An antibody approaching this site on a DUF7793 domain-containing protein from Bacteroidota faced a mixed surface. Its helices and loops placed acidic and basic side chains close together, among a few hydrophobic ones. Covering such a surface strips water from charged groups, a cost that has to be repaid with suitable polar partners and a close fit.

Target sequence: MLYSDENLSFYWQEGILMCDWHIEHGSYEFVDYGIKKRLELTGDKQIVMLSDIRKLKTTTREARQRMAAEDGQIGLLAVGVVMNSKLQATIFNFFMKINFPSTIPTKVFSNKEDAILWCKSFIKTEPNGQ

Starting antibody Fv: VH: QVQLQQSDAELVKPGASVKISCKASGYNYPNFLIHWVKQKPEQGLEWIGYISADGDSLKYNEKFKGKATLTADKSSSTAYMQLNSLTSEDSAVYFCKMHPLYYWGQGTTLTVSS VL: DIVMTQSQKFMSTSLGNRVSVTCKASQNVYTNVAWFQQKPGQSPKTLIYSADTRASGVPDRFTGSGSGTDFTLTINNVQSEDLAEYFCQQYYSYPYTFGGGTKLEIK

Every structure and outcome here came from computation, and no affinity was measured. Antibody residues carry H: or L: for the heavy or light chain, numbered sequentially along each chain rather than by an antibody scheme; target residues have no prefix. Each mutant was made from, and compared with, the best design so far, called the reference.

## Mutant 1: H:N28→M

In CDR-H1, H:N28 lay against Q46, in a target loop, and hydrogen-bonded to it through both side chain and backbone. With methionine there, the design ranked about the same, and the substitution was not kept. Methionine only grazed Q46, while H:L101 gained contact with D71. The lost bonds were probably worth little, as exposed ones often are when water can replace them.

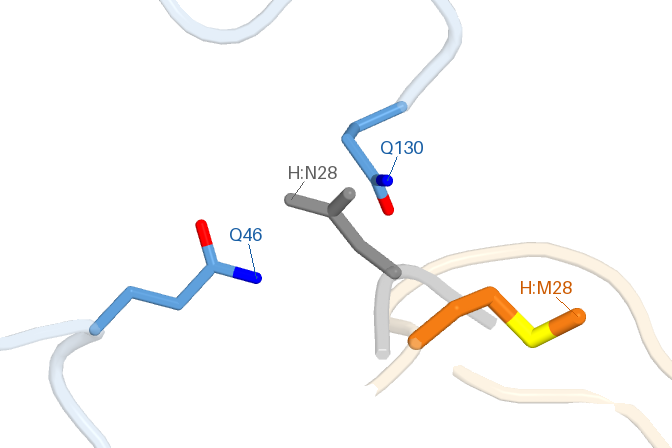
H:N28→M near Q46 and Q130, with the old side chain in gray, the new one in orange and target residues in blue. Only one of the repeated predictions is pictured each time, with dashes for its possible hydrogen bonds; the discussion ignores those that don't recur across predictions.

## Mutant 2: L:Y30→H

L:Y30, in CDR-L1, rested on the target's Y28 and E62. Histidine made no appreciable difference to the ranking, so tyrosine stayed. The smaller ring touched the same two residues, suggesting that a flat side chain of either size could cover this patch.

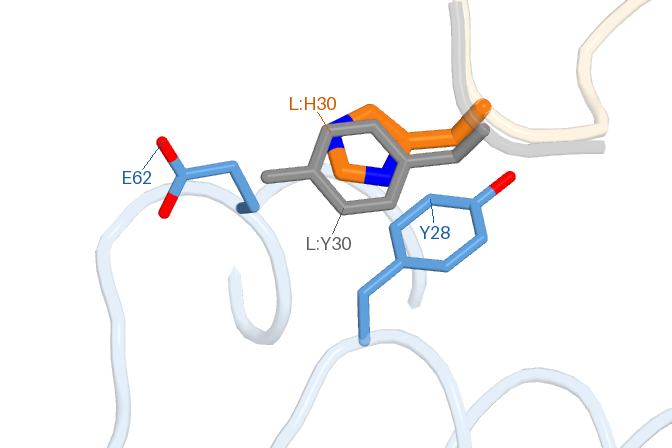
L:Y30→H beside target Y28 and E62.

## Mutant 3: H:Y29→N

H:Y29 of CDR-H1 made only glancing contact with Q46 and G75. The asparagine mutant ranked far worse and was discarded. It yielded no reliable model of the complex, and such faint contacts could not explain the drop. A large hydrophobic residue here often supports the loop from within, so the tyrosine may have been holding CDR-H1 in shape.

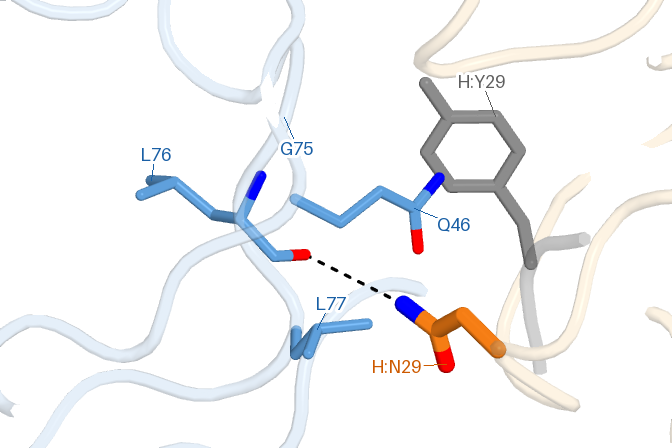
H:Y29→N with target Q46, G75, L76 and L77.

## Mutant 4: L:Y92→S

From CDR-L3, L:Y92 leaned on Q65 and hydrogen-bonded to it through the backbone. Serine was predicted to bind worse and was dropped. It kept no steady contact with the target, and L:S50 traded its bond to D32 for one to D71. Serine has the same backbone groups, so the ring had probably helped hold them against Q65.

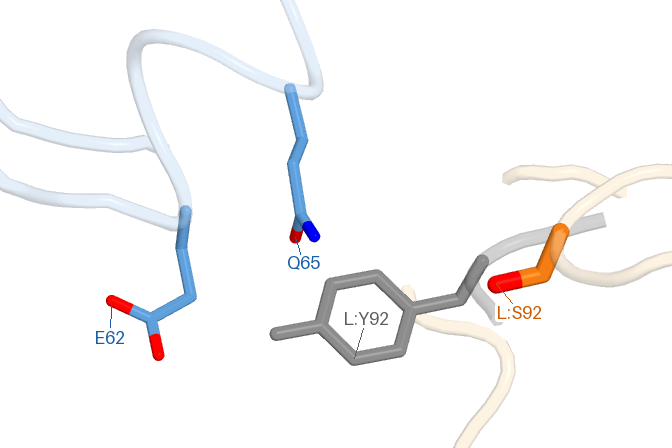
L:Y92→S near target E62 and Q65.

## Mutant 5: H:S57→D

H:S57, in CDR-H2, just brushed P101. Aspartate ranked worse, leaving the reference unchanged. It skimmed P101, S102 and T103 without finding a charged partner, while contacts from H:N28 to Q46, H:L33 to E70 and L:S50 to D32 disappeared. Adding a carboxylate to an already acidic loop may have disturbed the fit.

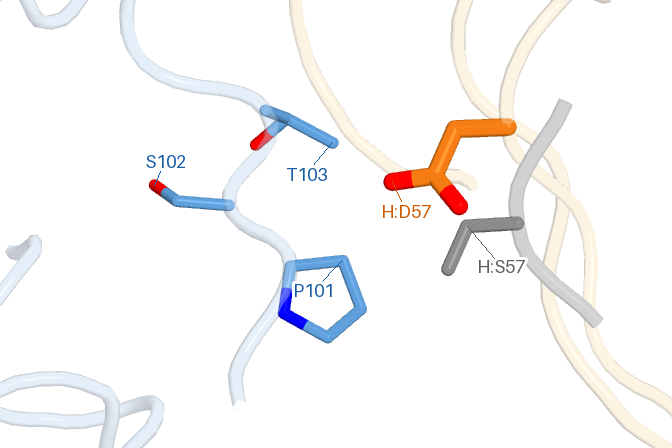
H:S57→D beside target P101, S102 and T103.

## Mutant 6: H:P100→G

H:P100 sat in CDR-H3, against the hydrophobic I74. The glycine mutant ranked better and became the reference. Its backbone hydrogen-bonded to E70, which also gained a salt bridge from H:K97. H:H99 reached T103 and H:Y29 reached I104, although H:N28 and H:N31 lost contacts. Proline is rigid and has no backbone NH; glycine supplies one and bends easily, which probably let the loop settle around the E70 carboxylate.

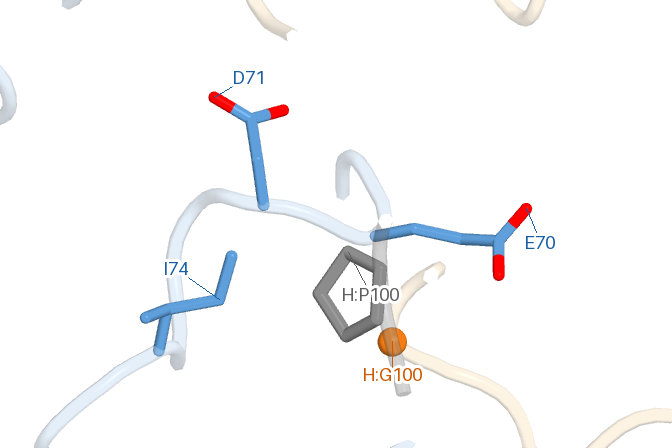
H:P100→G with target E70, D71 and I74.

## Mutant 7: H:S57→E

In the new reference, H:S57 had no consistent target contact. Glutamate was predicted to bind worse, and serine was retained. The longer acid only grazed P101 and S102. Some contacts appeared elsewhere, but H:Y50 left P101 and L:S56 lost its bond to D44. Both acids had now ranked worse here, pointing to the negative charge, though the contacts gave no clear mechanism.

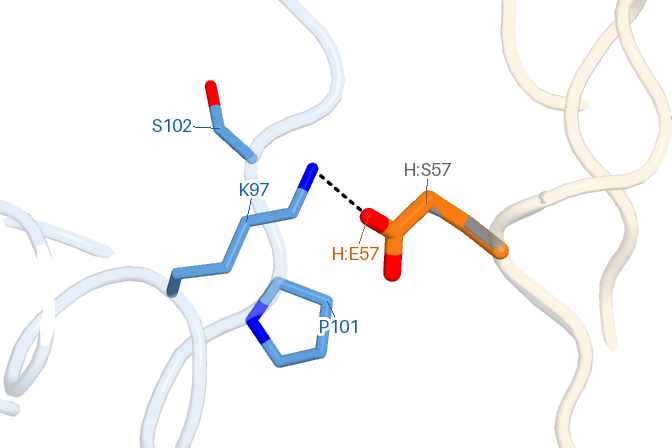
H:S57→E near target K97, P101 and S102, with the old binder overlaid on the new pose.

## Mutant 8: L:T31→M

L:T31 of CDR-L1 hydrogen-bonded to Y28 and D32 through its side chain, and to Y28 through its backbone. Methionine ranked far worse and was set aside. It preserved the backbone bond and lay against both residues, but its side-chain bonds were gone. Covering the D32 carboxylate with a bulky group that could not donate a hydrogen bond was the likely cost.

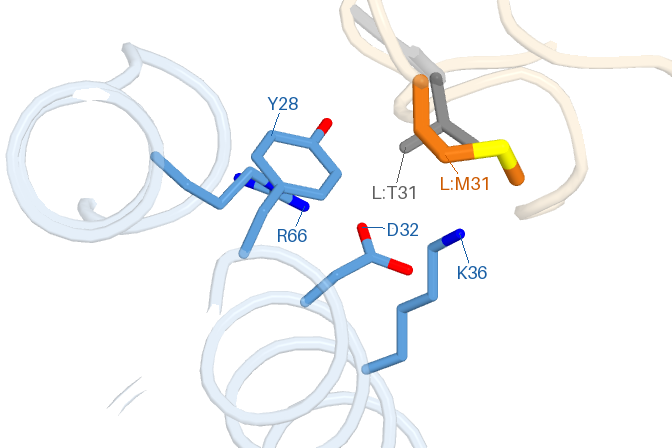
L:T31→M among target Y28, D32, K36 and R66.

## Mutant 9: H:Y102→D

H:Y102, in CDR-H3, lay against I74. Predicted binding was worse with aspartate, so the reference stood. The new residue made no lasting target contact, H:L101 came away from D71, and L:Y49 from L39. A short, charged side chain was presumably a poor replacement for a ring covering a hydrophobic spot.

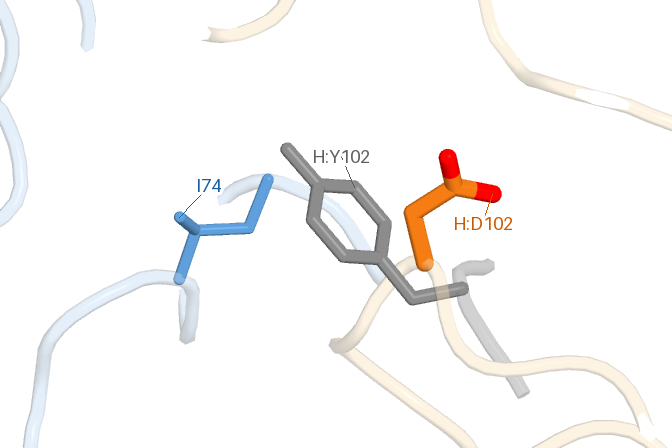
H:Y102→D next to target I74.

## Mutant 10: L:N32→L

L:N32, in CDR-L1, touched Y28 and hydrogen-bonded to it. The leucine mutant was predicted to bind better and took over as the reference, carrying H:G100 with it. Leucine nestled against R66 and A69, while L:Y91 gained contact with E70 and H:H99 bonded to Q73. The methyl of A69 and the hydrocarbon stem of R66 apparently offered enough nonpolar surface to outweigh the lost bond.

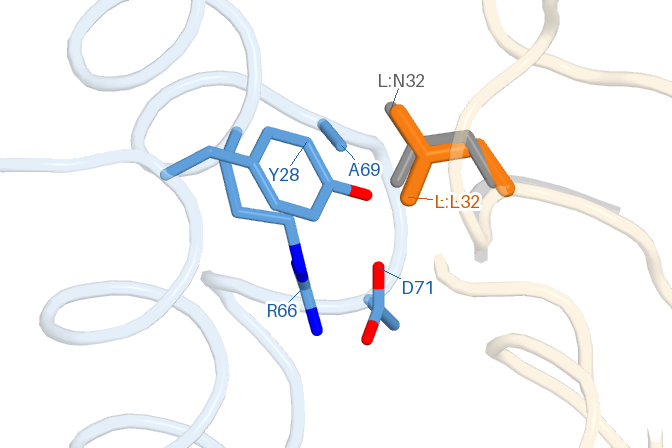
L:N32→L among target Y28, R66, A69 and D71.

## Mutant 11: L:D52→S

L:D52 of CDR-L2 formed a salt bridge with K36. Serine left the ranking essentially level and was not adopted. It scarcely reached K36, and the contacts from H:H99 to Q73 and from L:T31 packing against Y28 also lapsed. The salt bridge seemed to add little, perhaps because its attraction barely repaid the cost of taking both charges from water.

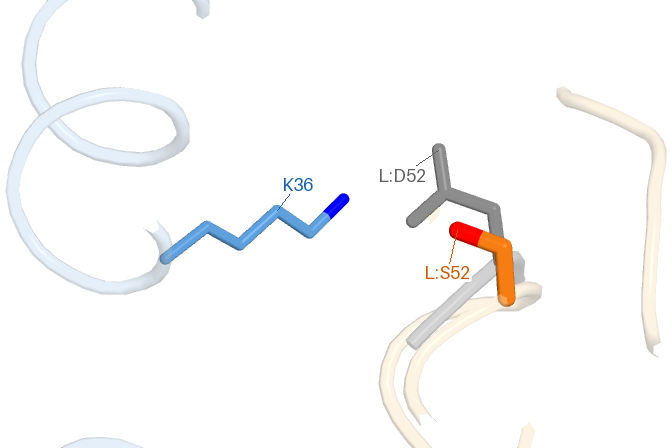
L:D52→S beside target K36.

## Mutant 12: L:S50→K

Also in CDR-L2, L:S50 hydrogen-bonded to D32, K36 and R66. The lysine mutant ranked worse and went no further. Those bonds vanished, and the new positive charge sat close to R66. New salt bridges from H:D54 and H:D56 to the target's K97 did not compensate. A small hydroxyl, able both to donate and to accept, probably suited this cluster of opposite charges better than a long cation.

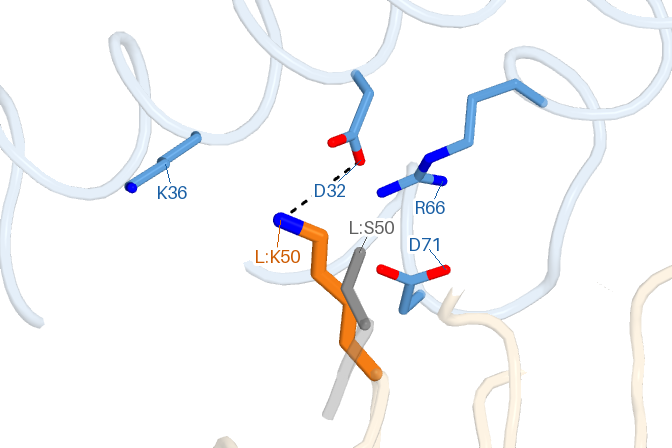
L:S50→K among target D32, K36, R66 and D71.

## Mutant 13: L:L32→K

The leucine at L:32 rested on R66 and A69. With lysine, the design was predicted to bind far worse, so leucine remained. Lysine touched the same pair, but L:S50 lost a bond to K36 and L:T31 stopped packing on Y28, while CDR-H1 picked up contacts. Partly burying a positive charge beside arginine was the probable penalty: touching the same residues did not mean suiting them.

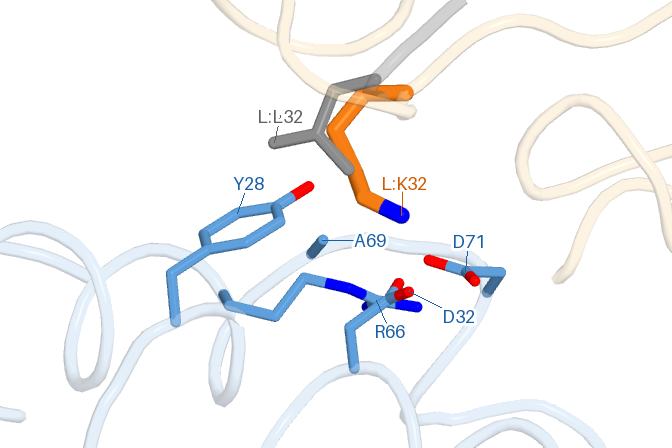
L:L32→K with target Y28, D32, R66, A69 and D71.

## Mutant 14: H:N31→Y

H:N31, in CDR-H1, only skirted S102 and T103. The tyrosine mutant ranked on a par with the reference and was not carried forward. Its ring lay on both residues, and it bonded to the S102 backbone, but bonds from H:H99 to Q73 and L:Y92 to Q65 were lost. The local gain may have been cancelled by those losses.

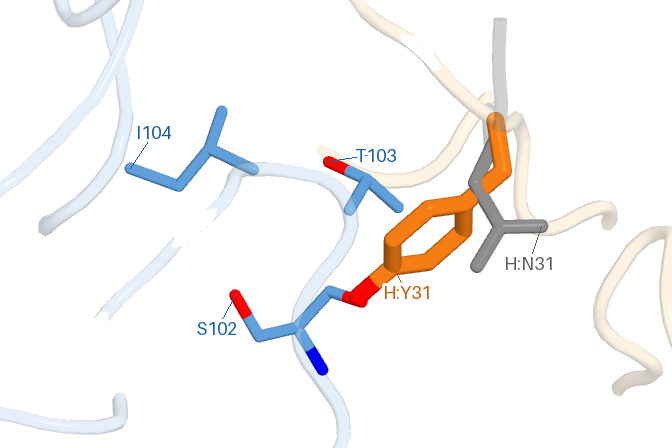
H:N31→Y near target S102, T103 and I104.

## Mutant 15: L:Y30→F

L:Y30 still lay across Y28 and E62. Phenylalanine was predicted to bind about equally well, and the reference stayed. The ring kept both contacts without its hydroxyl. Together with the histidine result, this suggested that the hydroxyl was dispensable and that any of the three rings would serve.

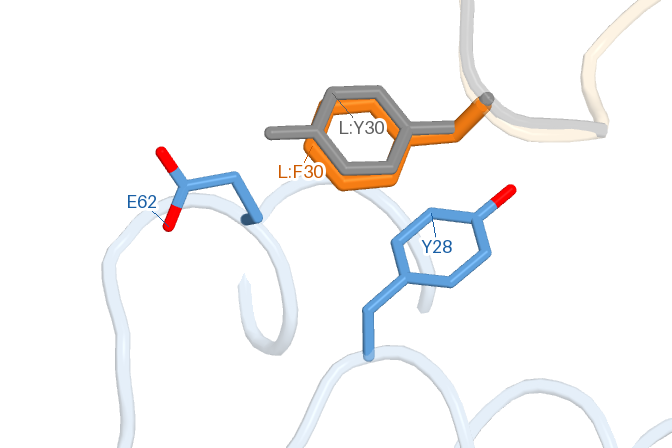
L:Y30→F against target Y28 and E62.

## Mutant 16: L:T31→N

L:T31 packed against Y28, bonding to it through backbone and side chain, and also bonded to D32. Asparagine ranked much the same, so threonine was kept. The amide preserved both side-chain bonds, though the backbone bond went, L:S50 let go of K36, and H:Y29 gained contacts. Methionine had kept the backbone bond instead and ranked far worse, so a compact, hydrogen-bonding side chain appeared to be what mattered.

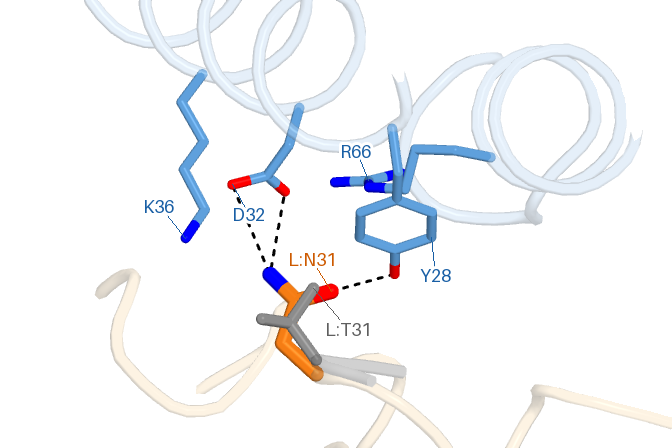
L:T31→N among target Y28, D32, K36 and R66.

## The final design and what the target favored

The best design overall was mutant 10, combining H:P100→G and L:N32→L. It ranked far better than the starting antibody, and its interface was predicted with confidence.

Final sequence: VH: QVQLQQSDAELVKPGASVKISCKASGYNYPNFLIHWVKQKPEQGLEWIGYISADGDSLKYNEKFKGKATLTADKSSSTAYMQLNSLTSEDSAVYFCKMHGLYYWGQGTTLTVSS VL: DIVMTQSQKFMSTSLGNRVSVTCKASQNVYTLVAWFQQKPGQSPKTLIYSADTRASGVPDRFTGSGSGTDFTLTINNVQSEDLAEYFCQQYYSYPYTFGGGTKLEIK

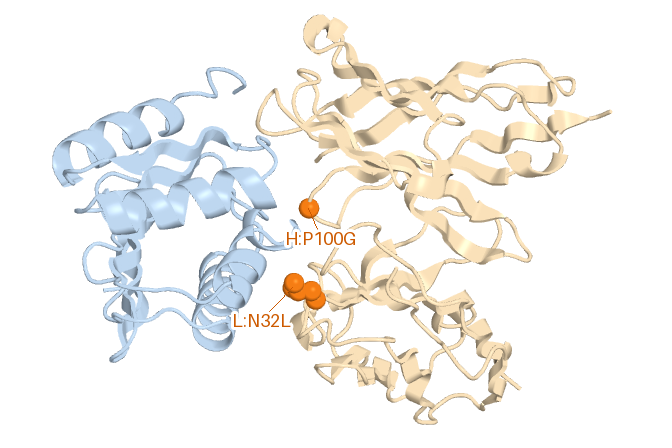
The whole final complex, with the target in pale blue, the binder in pale orange and side chains that differ from the start as orange spheres.

The predictions favored surrounding E70 with polar partners: the backbones of H:G100 and H:L101, the charge of H:K97 and the hydroxyl of L:Y96. Of these positions only H:100 was varied, and flexible glycine ranked above proline. On the light chain, they favored leucine at L:32 against R66 and A69, serine at L:50 among D32, K36 and R66, and threonine or asparagine at L:31 for Y28 and D32. Tyrosines were preferred at L:92 over Q65, at H:102 over I74, and at H:29, possibly for loop support. L:Y49 and L:Y91 also lined the interface but were never tested.

There was more freedom at L:30, which accepted three different rings, and at H:28, H:31 and L:52, where gaining or losing a polar contact changed little. The predictions argued against lysine near R66 at L:32 or L:50, acids at H:57 or H:102, a long nonpolar side chain at L:31, and small replacements for the tyrosines at H:29 and L:92.